# Substitutions in an antibody Fv directed at an MqsA family antitoxin

A site that interleaves exposed hydrocarbon with charged groups poses two linked problems: a binder must cover the nonpolar patches, and it must compensate the polar groups from which it displaces water. The site considered here, on a type II toxin-antitoxin system MqsA family antitoxin from Bacillota, presented such a mixture across helix, strand and loop surfaces. All structures and binding outcomes were predicted by computation, and none was measured in an assay.

Target sequence: MDCFLCKGKLTESTTTYVADLGNIIVIVKNVPCHKCIQCGEESFSGTVVAQLERIVDQLRSTLTEIAVVNYDNRAA

Starting Fv sequences: VH: QVQLVQSGAEVKKPGASVKVSCKAFGYDFKFLTIHWVRQAPGQGLEWVGIIRILFGTKRYAQKFQGRVTMTRDTSISTAYMELSRLRSDDTAVYYCARSASYNSNILNSWGQGTMVTVSS VL: DIQMTQSPSSVSASVGDRVTIACQASQYIYNNLNWYQQRPGKAPQLLIYAASNLASGVPSRFSGSGSGTDFTLTINSLQPEDFATYYCQQSRFYPLTFGGGTKLEIK

Backbone model:
């Protein structure tokens, strides 16, 4: 699998994802990603995107203005 | 291989609305984002907003808040931007663009643009 | 909102020349600065991302440098196809913002 921007090789890594929805900020720690060893750009698989969207959607209905969660602790 | 194909030019009167489409090819549309950027004749680029496709989560530039609506239809891999209460200074080419990844704002593929002309 | 100031607004140059275009952000944006090329009548195309990385397929005569607030696009040995308008864009904070553009014209 090649980097979509520079065609460099990808390695498995983790990162912090932040979604600012206006009235709530959702921070998801330890999200699996692919990181380009050449340019450092990070990308998510479709499975990870679906899980991130699910986590954010579940949290947007809470009565809080910020939520910090761990990716591994949020079962689909 | 990645391609974004936009709907054709539109001529509108002040006060009307316009809806521009952007059909995506060559990638898994639902797992990425679409940005909209406009360019008035002879002018620079102005970001309108972003839609995250899977759940339809949106963010708009403040000047368009209340007048713009971004939607998508994943079954036909198409994003839409609707701009209401048009005025003459909305005359521009409207581009859709795809980000390089879900979490980046690097616009690495652009549609051909849709000219929207607002005149009385 | 982050203001992106691009200079010069236009430049006239000959094939083979070296051209430098500057872009300044009103706030610290780390390396989150991208450059786009727009040929007349065409959509913009990504040229440089994250300040200094060439997008796939971009010739090595293009280079980007800078970090923080001050960024530079350099084109070495201009070719006829390089005569276009160039935009910088910050990608750190919403709303995404572009420089005013630099039109590169043949002398």
């Amino acid at each position: 699998m090649d980097c979509f921007l520079c065609k460099g090789k990808l390695t498995e890594s983790t990162t912090t994802y932040v979604a600012d929805l206006g009235n709530i900020i959702v921070i998801v720690k330890n999200v699996p990603c692919h990181k380009c060893i050449q340019c450092g750009e990070e990308s998510f698989s479709g499975t990870v995107v679906a899980q991130l969207e699910r986590i954010v959607d579940q949290l947007r209905s809470t009565l809080t203005e910020i939520a910090v969660v761990n990716y591994d602790n949020r079962a689909a | 291989q990645v391609q974004l194909v936009q709907s054709g030019a539109e001529v509108k009167k002040p006060g009307a609305s316009v809806k521009v489409s952007c059909k995506a090819f060559g990638y898994d549309f639902k797992f990425l984002t679409i940005h909209w950027v406009r360019q008035a004749p002879g002018q620079g680029l102005e970001w309108v907003g972003i839609i995250r496709i899977l759940f339809g989560t949106k963010r708009y530039a403040q000047k368009f808040q209340g007048r713009v609506t971004m939607t998508r239809d994943t079954s036909i891999s198409t994003a839409y931007m609707e701009l209401s209460r048009l005025r003459s200074d909305d005359t521009a080419v409207y581009y859709c663009a795809r980000s390089a990844s879900y979490n980046s704002n690097i616009l690495n593929s652009w549609g051909q643009g849709t000219m929207v002309t607002v005149s009385s | 909102d982050i203001q992106m100031t691009q200079s010069p607004s236009s430049v006239s140059a000959s094939v083979g020349d070296r051209v430098t275009i500057a872009c300044q952000a009103s706030q610290y944006i780390y390396n989150n600065l991208n450059w786009y090329q727009q040929r007349p009548g065409k959509a913009p195309q990504l040229l440089i991302y994250a300040a200094s990385n060439l997008a796939s397929g971009v010739p090595s005569r293009f280079s980007g440098s800078g970090s923080g607030t001050d960024f530079t696009l350099t084109i070495n040995s201009l070719q006829p196809e390089d005569f276009a308008t160039y935009y910088c864009q910050q990608s750190r904070f919403y709303p995404l913002t572009f420089g005013g553009g630099t039109k590169l014209e043949i002398k």

Heavy- and light-chain residues carry the prefixes H: and L:, and unprefixed residues belong to the target. Numbering is sequential along each chain.

## H:F31N

In the H:F31N variant, the predicted interaction with the target was weakened. The CDR-H1 phenylalanine had rested against helix residues G46 and V49, a nonpolar patch that probably suited a ring better than a small amide. The variant could not be placed reliably, and the starting design was kept.

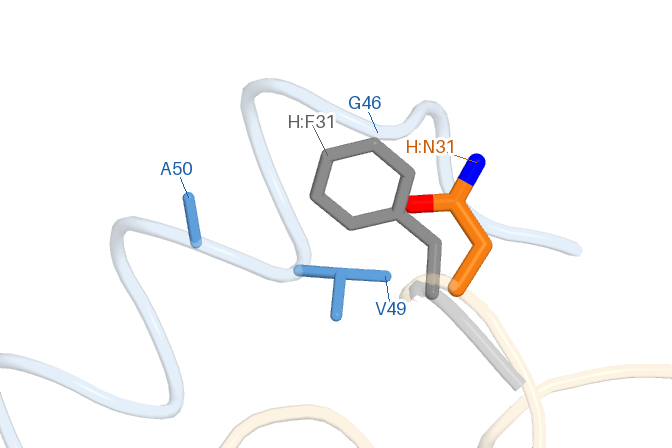
H:F31N overlaid on the earlier pose, with the old side chain gray, the new one orange, and target residues G46, V49 and A50 blue. Throughout, dashed lines are the polar contacts of just the one model drawn; the text follows the consensus of the predictions, so the two can differ.

## H:R52F, H:F55P and H:R59K

Once H:R52F, H:F55P and H:R59K were in CDR-H2, predicted affinity was much lower. H:F55 had covered E53, R54 and D57, whereas H:R52 had only grazed Y17 and E53, and H:R59 had grazed D20. No dependable complex emerged. Proline may have removed packing and distorted the loop, but its effect was not isolated.

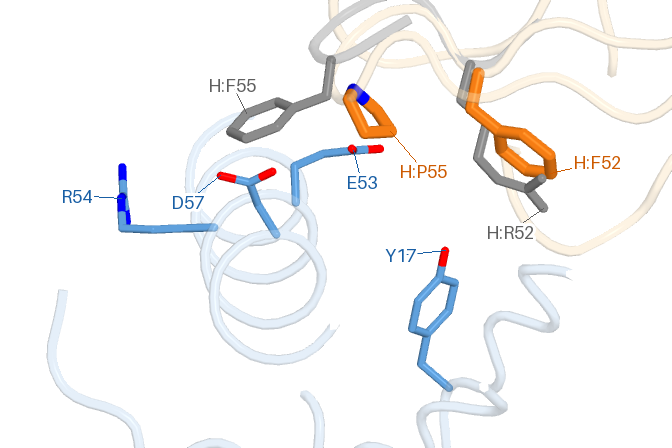
H:F55P and H:R52F overlaid on the earlier pose near Y17, E53, R54 and D57.

## H:F31N, H:T57S and H:K58T

As a result of H:F31N, H:T57S and H:K58T, computed affinity was neither appreciably gained nor lost, and the starting design was retained. H:N31 touched G46 but not V49, which H:L54 now contacted. H:S57 remained at the fringe of E53 and R60, and neither side chain at heavy position 58 made a persistent contact. The accompanying substitutions apparently offset the cost of H:F31N, perhaps through this alternative coverage of V49.

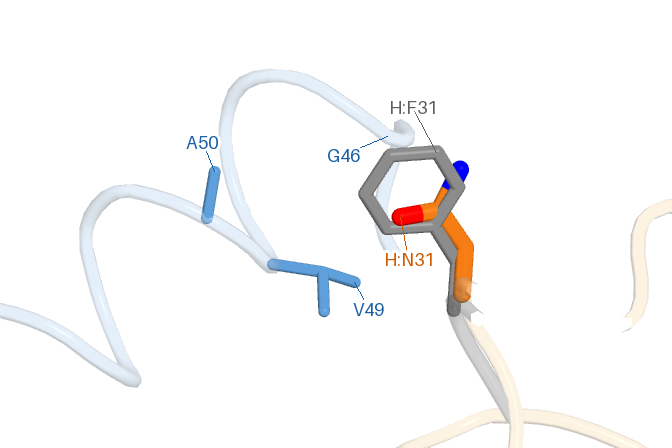
H:F31N beside G46, V49 and A50.

## H:S104M

For H:S104M, the prediction was much worse binding. The CDR-H3 serine had made only glancing contact with E41, and the variant had no reliable binding geometry. Methionine may have been too large, although the contacts did not establish a cause.

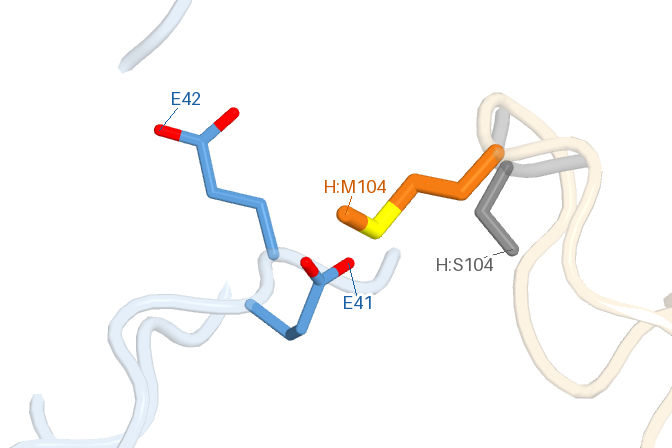
H:S104M overlaid on the earlier pose near E41 and E42.

## H:T57I

When H:T57I was modeled, it appeared to enhance binding greatly. Threonine had only brushed L21, E53 and R60, whereas isoleucine packed against L21, E53, V56 and D57. Elsewhere in CDR-H2, H:R52 gained a hydrogen bond to Y17, the H:L54 backbone gained one to E53, and H:R59 met L21. The larger, nonpolar side chain probably filled space between L21 and the helix, settling the whole loop. This variant became the best design so far.

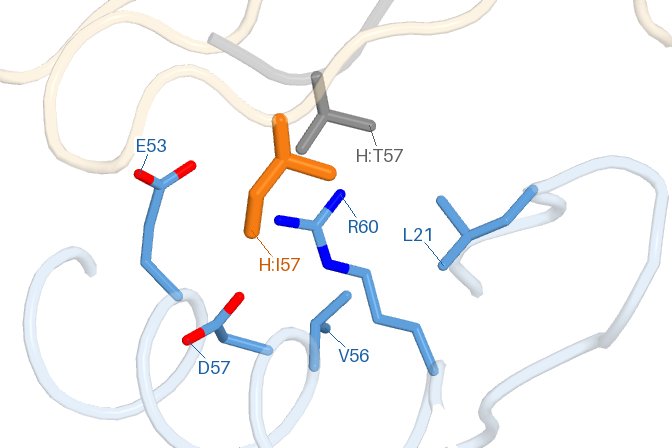
H:T57I among L21, E53, V56, D57 and R60.

## L:Y49Q

Next to the best design so far, the L:Y49Q variant was predicted to bind much worse. This framework tyrosine had lain across L5, C39 and E41. Glutamine presumably could not replace that broad aromatic face, and the variant's placement was uncertain.

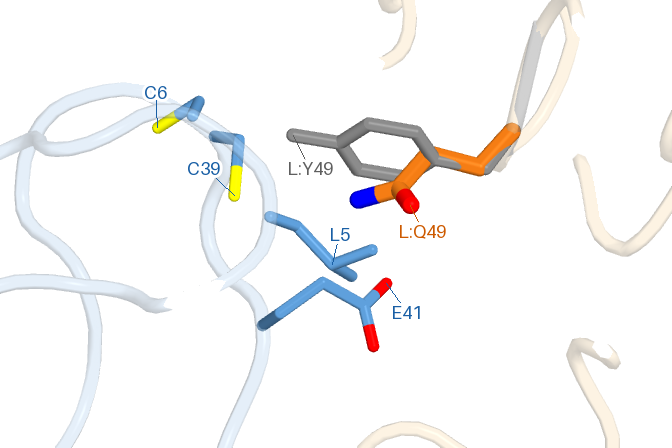
L:Y49Q overlaid on the earlier pose near L5, C6, C39 and E41.

## H:N103H

In the H:N103H variant, the modeled interaction was greatly weakened. The CDR-H3 asparagine had sat against Y17 and F44. Histidine preserved both contacts and added E42, so the contacts alone did not explain the loss.

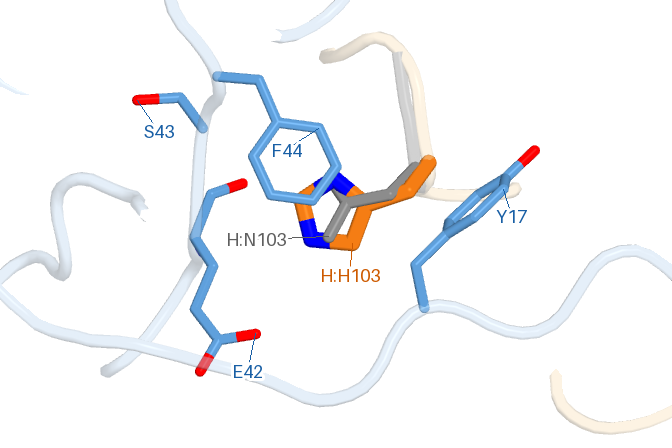
H:N103H beside Y17, E42, S43 and F44.

## H:L54N

Once H:L54N was in the sequence, expected affinity was lower. Leucine had packed against A50 and E53 while its backbone hydrogen-bonded to E53. Asparagine offered only a hydrogen bond to E53, and the contacts of H:I57 with D57 and H:Y102 with L52 also disappeared. A polar link seemed a poor replacement for nonpolar coverage of the helix.

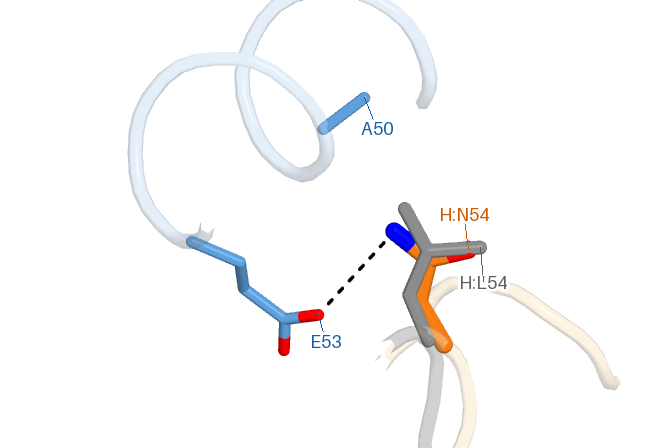
H:L54N beside A50 and E53.

## H:A100M

As a result of H:A100M, much of the predicted affinity was lost. The CDR-H3 alanine had placed its methyl group against L5. No trustworthy arrangement was obtained with methionine, possibly because this close approach left no room for a long side chain.

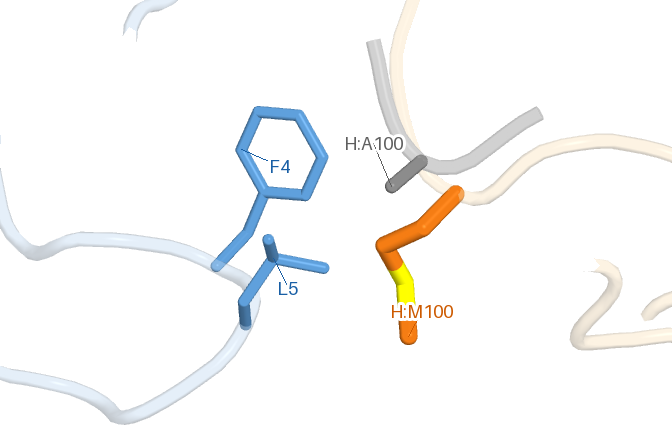
H:A100M near F4 and L5.

## H:Y102N, H:N103M and H:I106D

For H:Y102N, H:N103M and H:I106D together, the prediction was far worse binding, with no well-defined complex. H:Y102 had contacted Y17, F44, V49, L52 and E53 and hydrogen-bonded to E53. H:N103 had adjoined Y17 and F44, and H:I106 had covered L5. Removing the ring from a hydrophobic cluster and placing a carboxylate near leucine were both plausible penalties, but the three effects could not be separated.

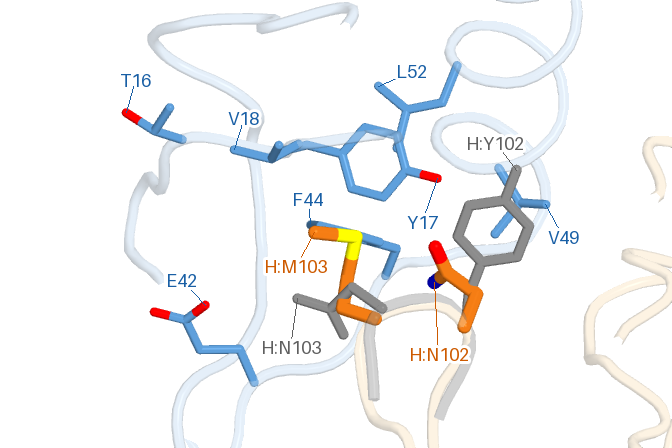
H:Y102N and H:N103M overlaid on the earlier pose near Y17, E42, F44, V49 and L52.

## H:F31D

When H:F31D was modeled, it appeared to impair binding severely. The ring covering G46 and V49 was removed, and the Fv could not be positioned with confidence. Neutral asparagine had been tolerated here in one combination, but a charged carboxylate would probably be costlier to bury against this patch.

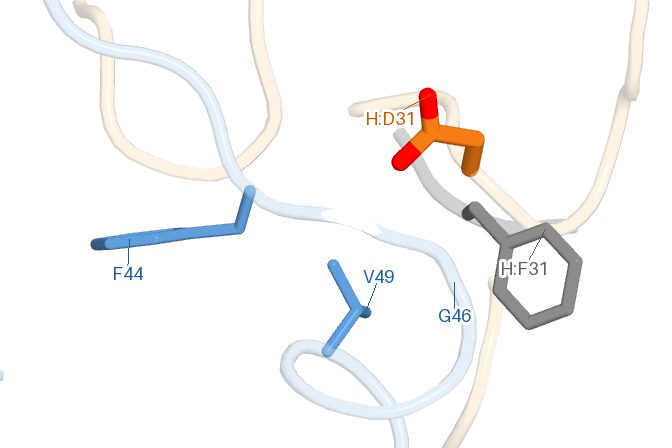
H:F31D overlaid on the earlier pose near F44, G46 and V49.

## H:N103K

Compared with the best design so far, the H:N103K variant was computed to bind much worse. Lysine exchanged packing against Y17 and F44 for a hydrogen bond to T15 and a salt bridge with E42. Meanwhile, H:L54 lost its backbone bond to E53, and H:I57 lost its packing with V56 and D57. The new polar contacts apparently came at the expense of the fit along the helix.

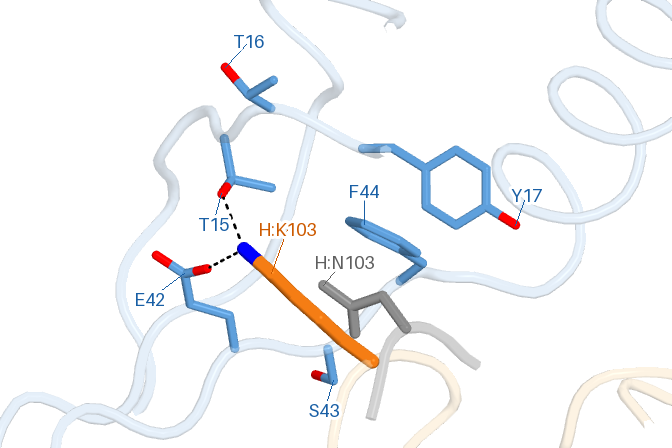
H:N103K beside T15, Y17, E42 and F44.

## H:N103F

In the H:N103F variant, the predicted interaction was sharply weakened. Phenylalanine kept Y17 and F44 and reached L52, while L:N53 gained contact with C39. However, the hydrogen bonds from H:R52 to Y17 and from the H:L54 backbone to E53 were lost, as was H:F55 packing with D57. Together with histidine and lysine, this suggested that side chains larger than asparagine fitted poorly even when they added local contacts.

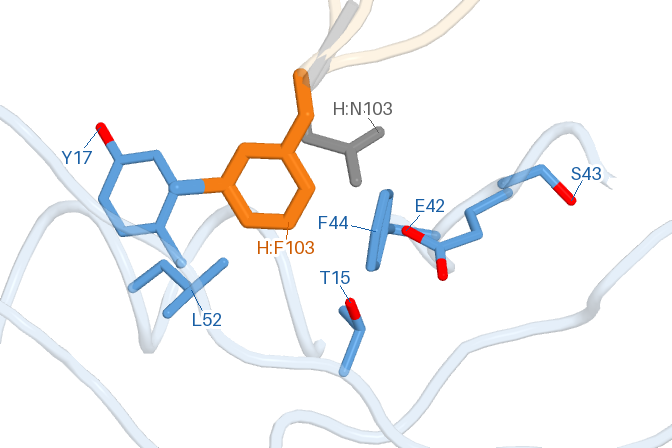
H:N103F beside Y17, E42, F44 and L52.

## H:L54V

Once H:L54V was in the sequence, predicted affinity was essentially unchanged. Valine preserved the packing against A50 and E53 and the backbone bond to E53, and H:I53 added its own backbone bond to E53. Given the asparagine result, nonpolar character seemed to matter more here than exact size. Leucine was retained.

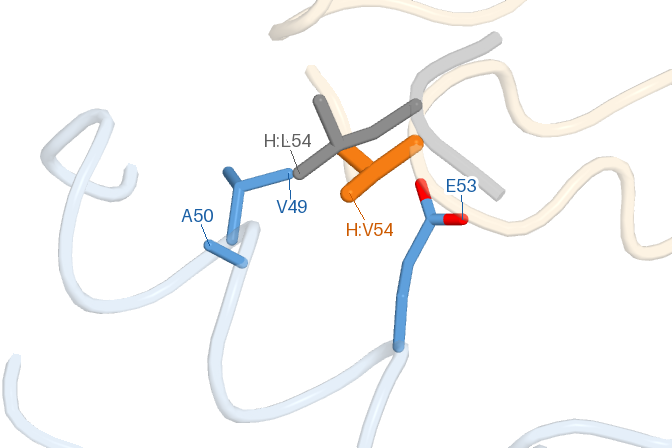
H:L54V beside V49, A50 and E53.

## H:N108A

As a result of H:N108A, computed affinity was gained. In the best design so far, this CDR-H3 asparagine had only skimmed F4 and L5, whereas alanine packed against F4. A methyl group probably suited this hydrophobic loop better than an amide requiring hydrogen-bond partners. The substitution was carried forward with H:T57I.

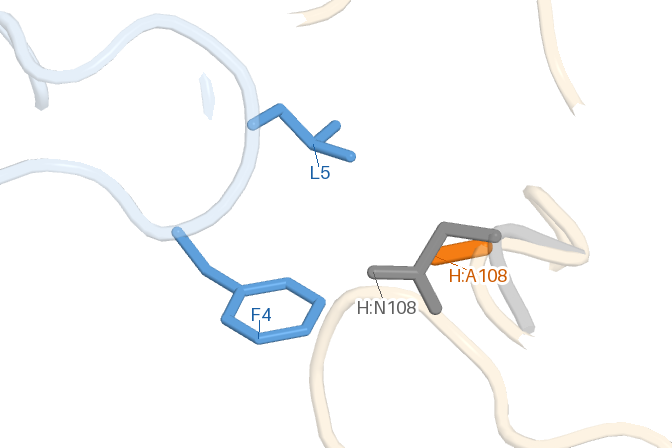
H:N108A beside F4 and L5.

## H:I106Y, L:A50R and L:A55R

For H:I106Y, L:A50R and L:A55R together, the prediction was better binding. Tyrosine kept isoleucine's contact with L5 and added packing and a hydrogen bond with E41. In CDR-L2, L:A50 had scarcely reached E41, but L:R50 formed a salt bridge with it and hydrogen-bonded to the C39 backbone. L:R55 turned a marginal L5 contact into packing, and L:S56 gained contact with C6.

These gains apparently outweighed the lost packing of H:I57 with L21 and L:Y49 with E41. Better pairing of the E41 carboxylate was a plausible reason, although no substitution could be credited alone. All three were kept.

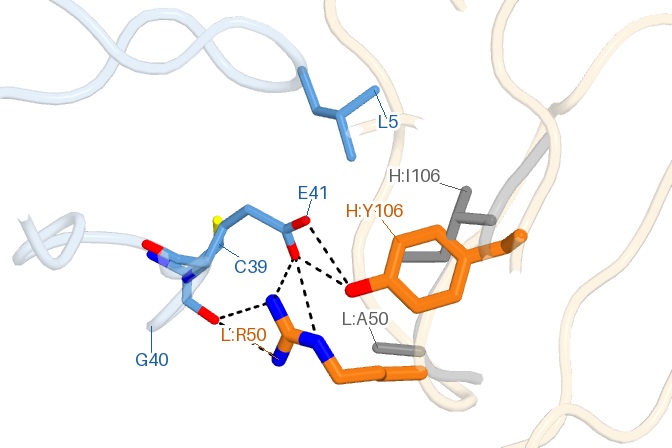
H:I106Y and L:A50R beside L5, C39, G40 and E41.

## H:T57I, H:I106Y, H:N108A, L:A50R and L:A55R combined

The best design overall carried these five substitutions. It was predicted to bind far better than the starting design, and its interface was modeled with confidence.

Final Fv sequences: VH: QVQLVQSGAEVKKPGASVKVSCKAFGYDFKFLTIHWVRQAPGQGLEWVGIIRILFGIKRYAQKFQGRVTMTRDTSISTAYMELSRLRSDDTAVYYCARSASYNSNYLASWGQGTMVTVSS VL: DIQMTQSPSSVSASVGDRVTIACQASQYIYNNLNWYQQRPGKAPQLLIYRASNLRSGVPSRFSGSGSGTDFTLTINSLQPEDFATYYCQQSRFYPLTFGGGTKLEIK

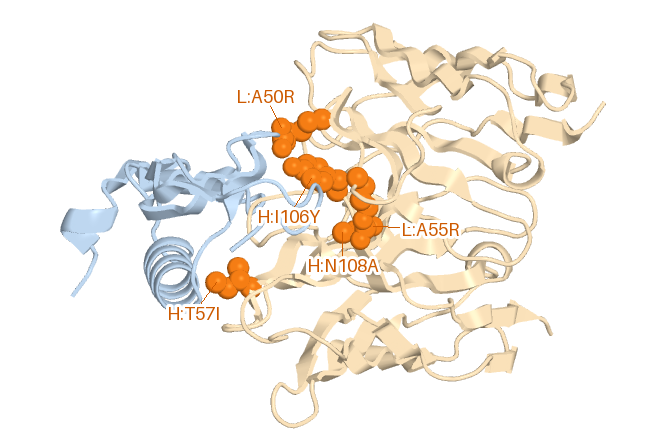
The whole final complex, with the target pale blue, the binder pale orange, and side chains that differ from the start shown as orange spheres.

Along the target helix, the predictions favored nonpolar coverage: aromatic rings at H:F31 and H:F55, leucine or valine at heavy position 54, and isoleucine at heavy position 57. H:R52 and H:R59 flanked these with a hydrogen bond to Y17 and a salt bridge with D20, respectively. H:Y102 and the compact H:N103 occupied the surface around Y17 and F44. The roles of H:F55, H:Y102 and these two arginines were inferred mainly from contacts, since none was varied alone.

Around F4 and L5, the predictions favored small side chains at H:A100 and H:A108 and the aromatic face of L:Y49. Across L5 and E41, they favored H:Y106, L:R50 and L:R55 as a set, combining packing with hydrogen bonding and complementary charge. They disfavored bulkier replacements for H:A100, H:N103 and H:S104, a negative charge in place of H:F31, and amides in place of H:L54 or L:Y49. Additional local contacts were not enough to improve predicted binding, particularly where CDR-H2 lost part of its hold on the helix.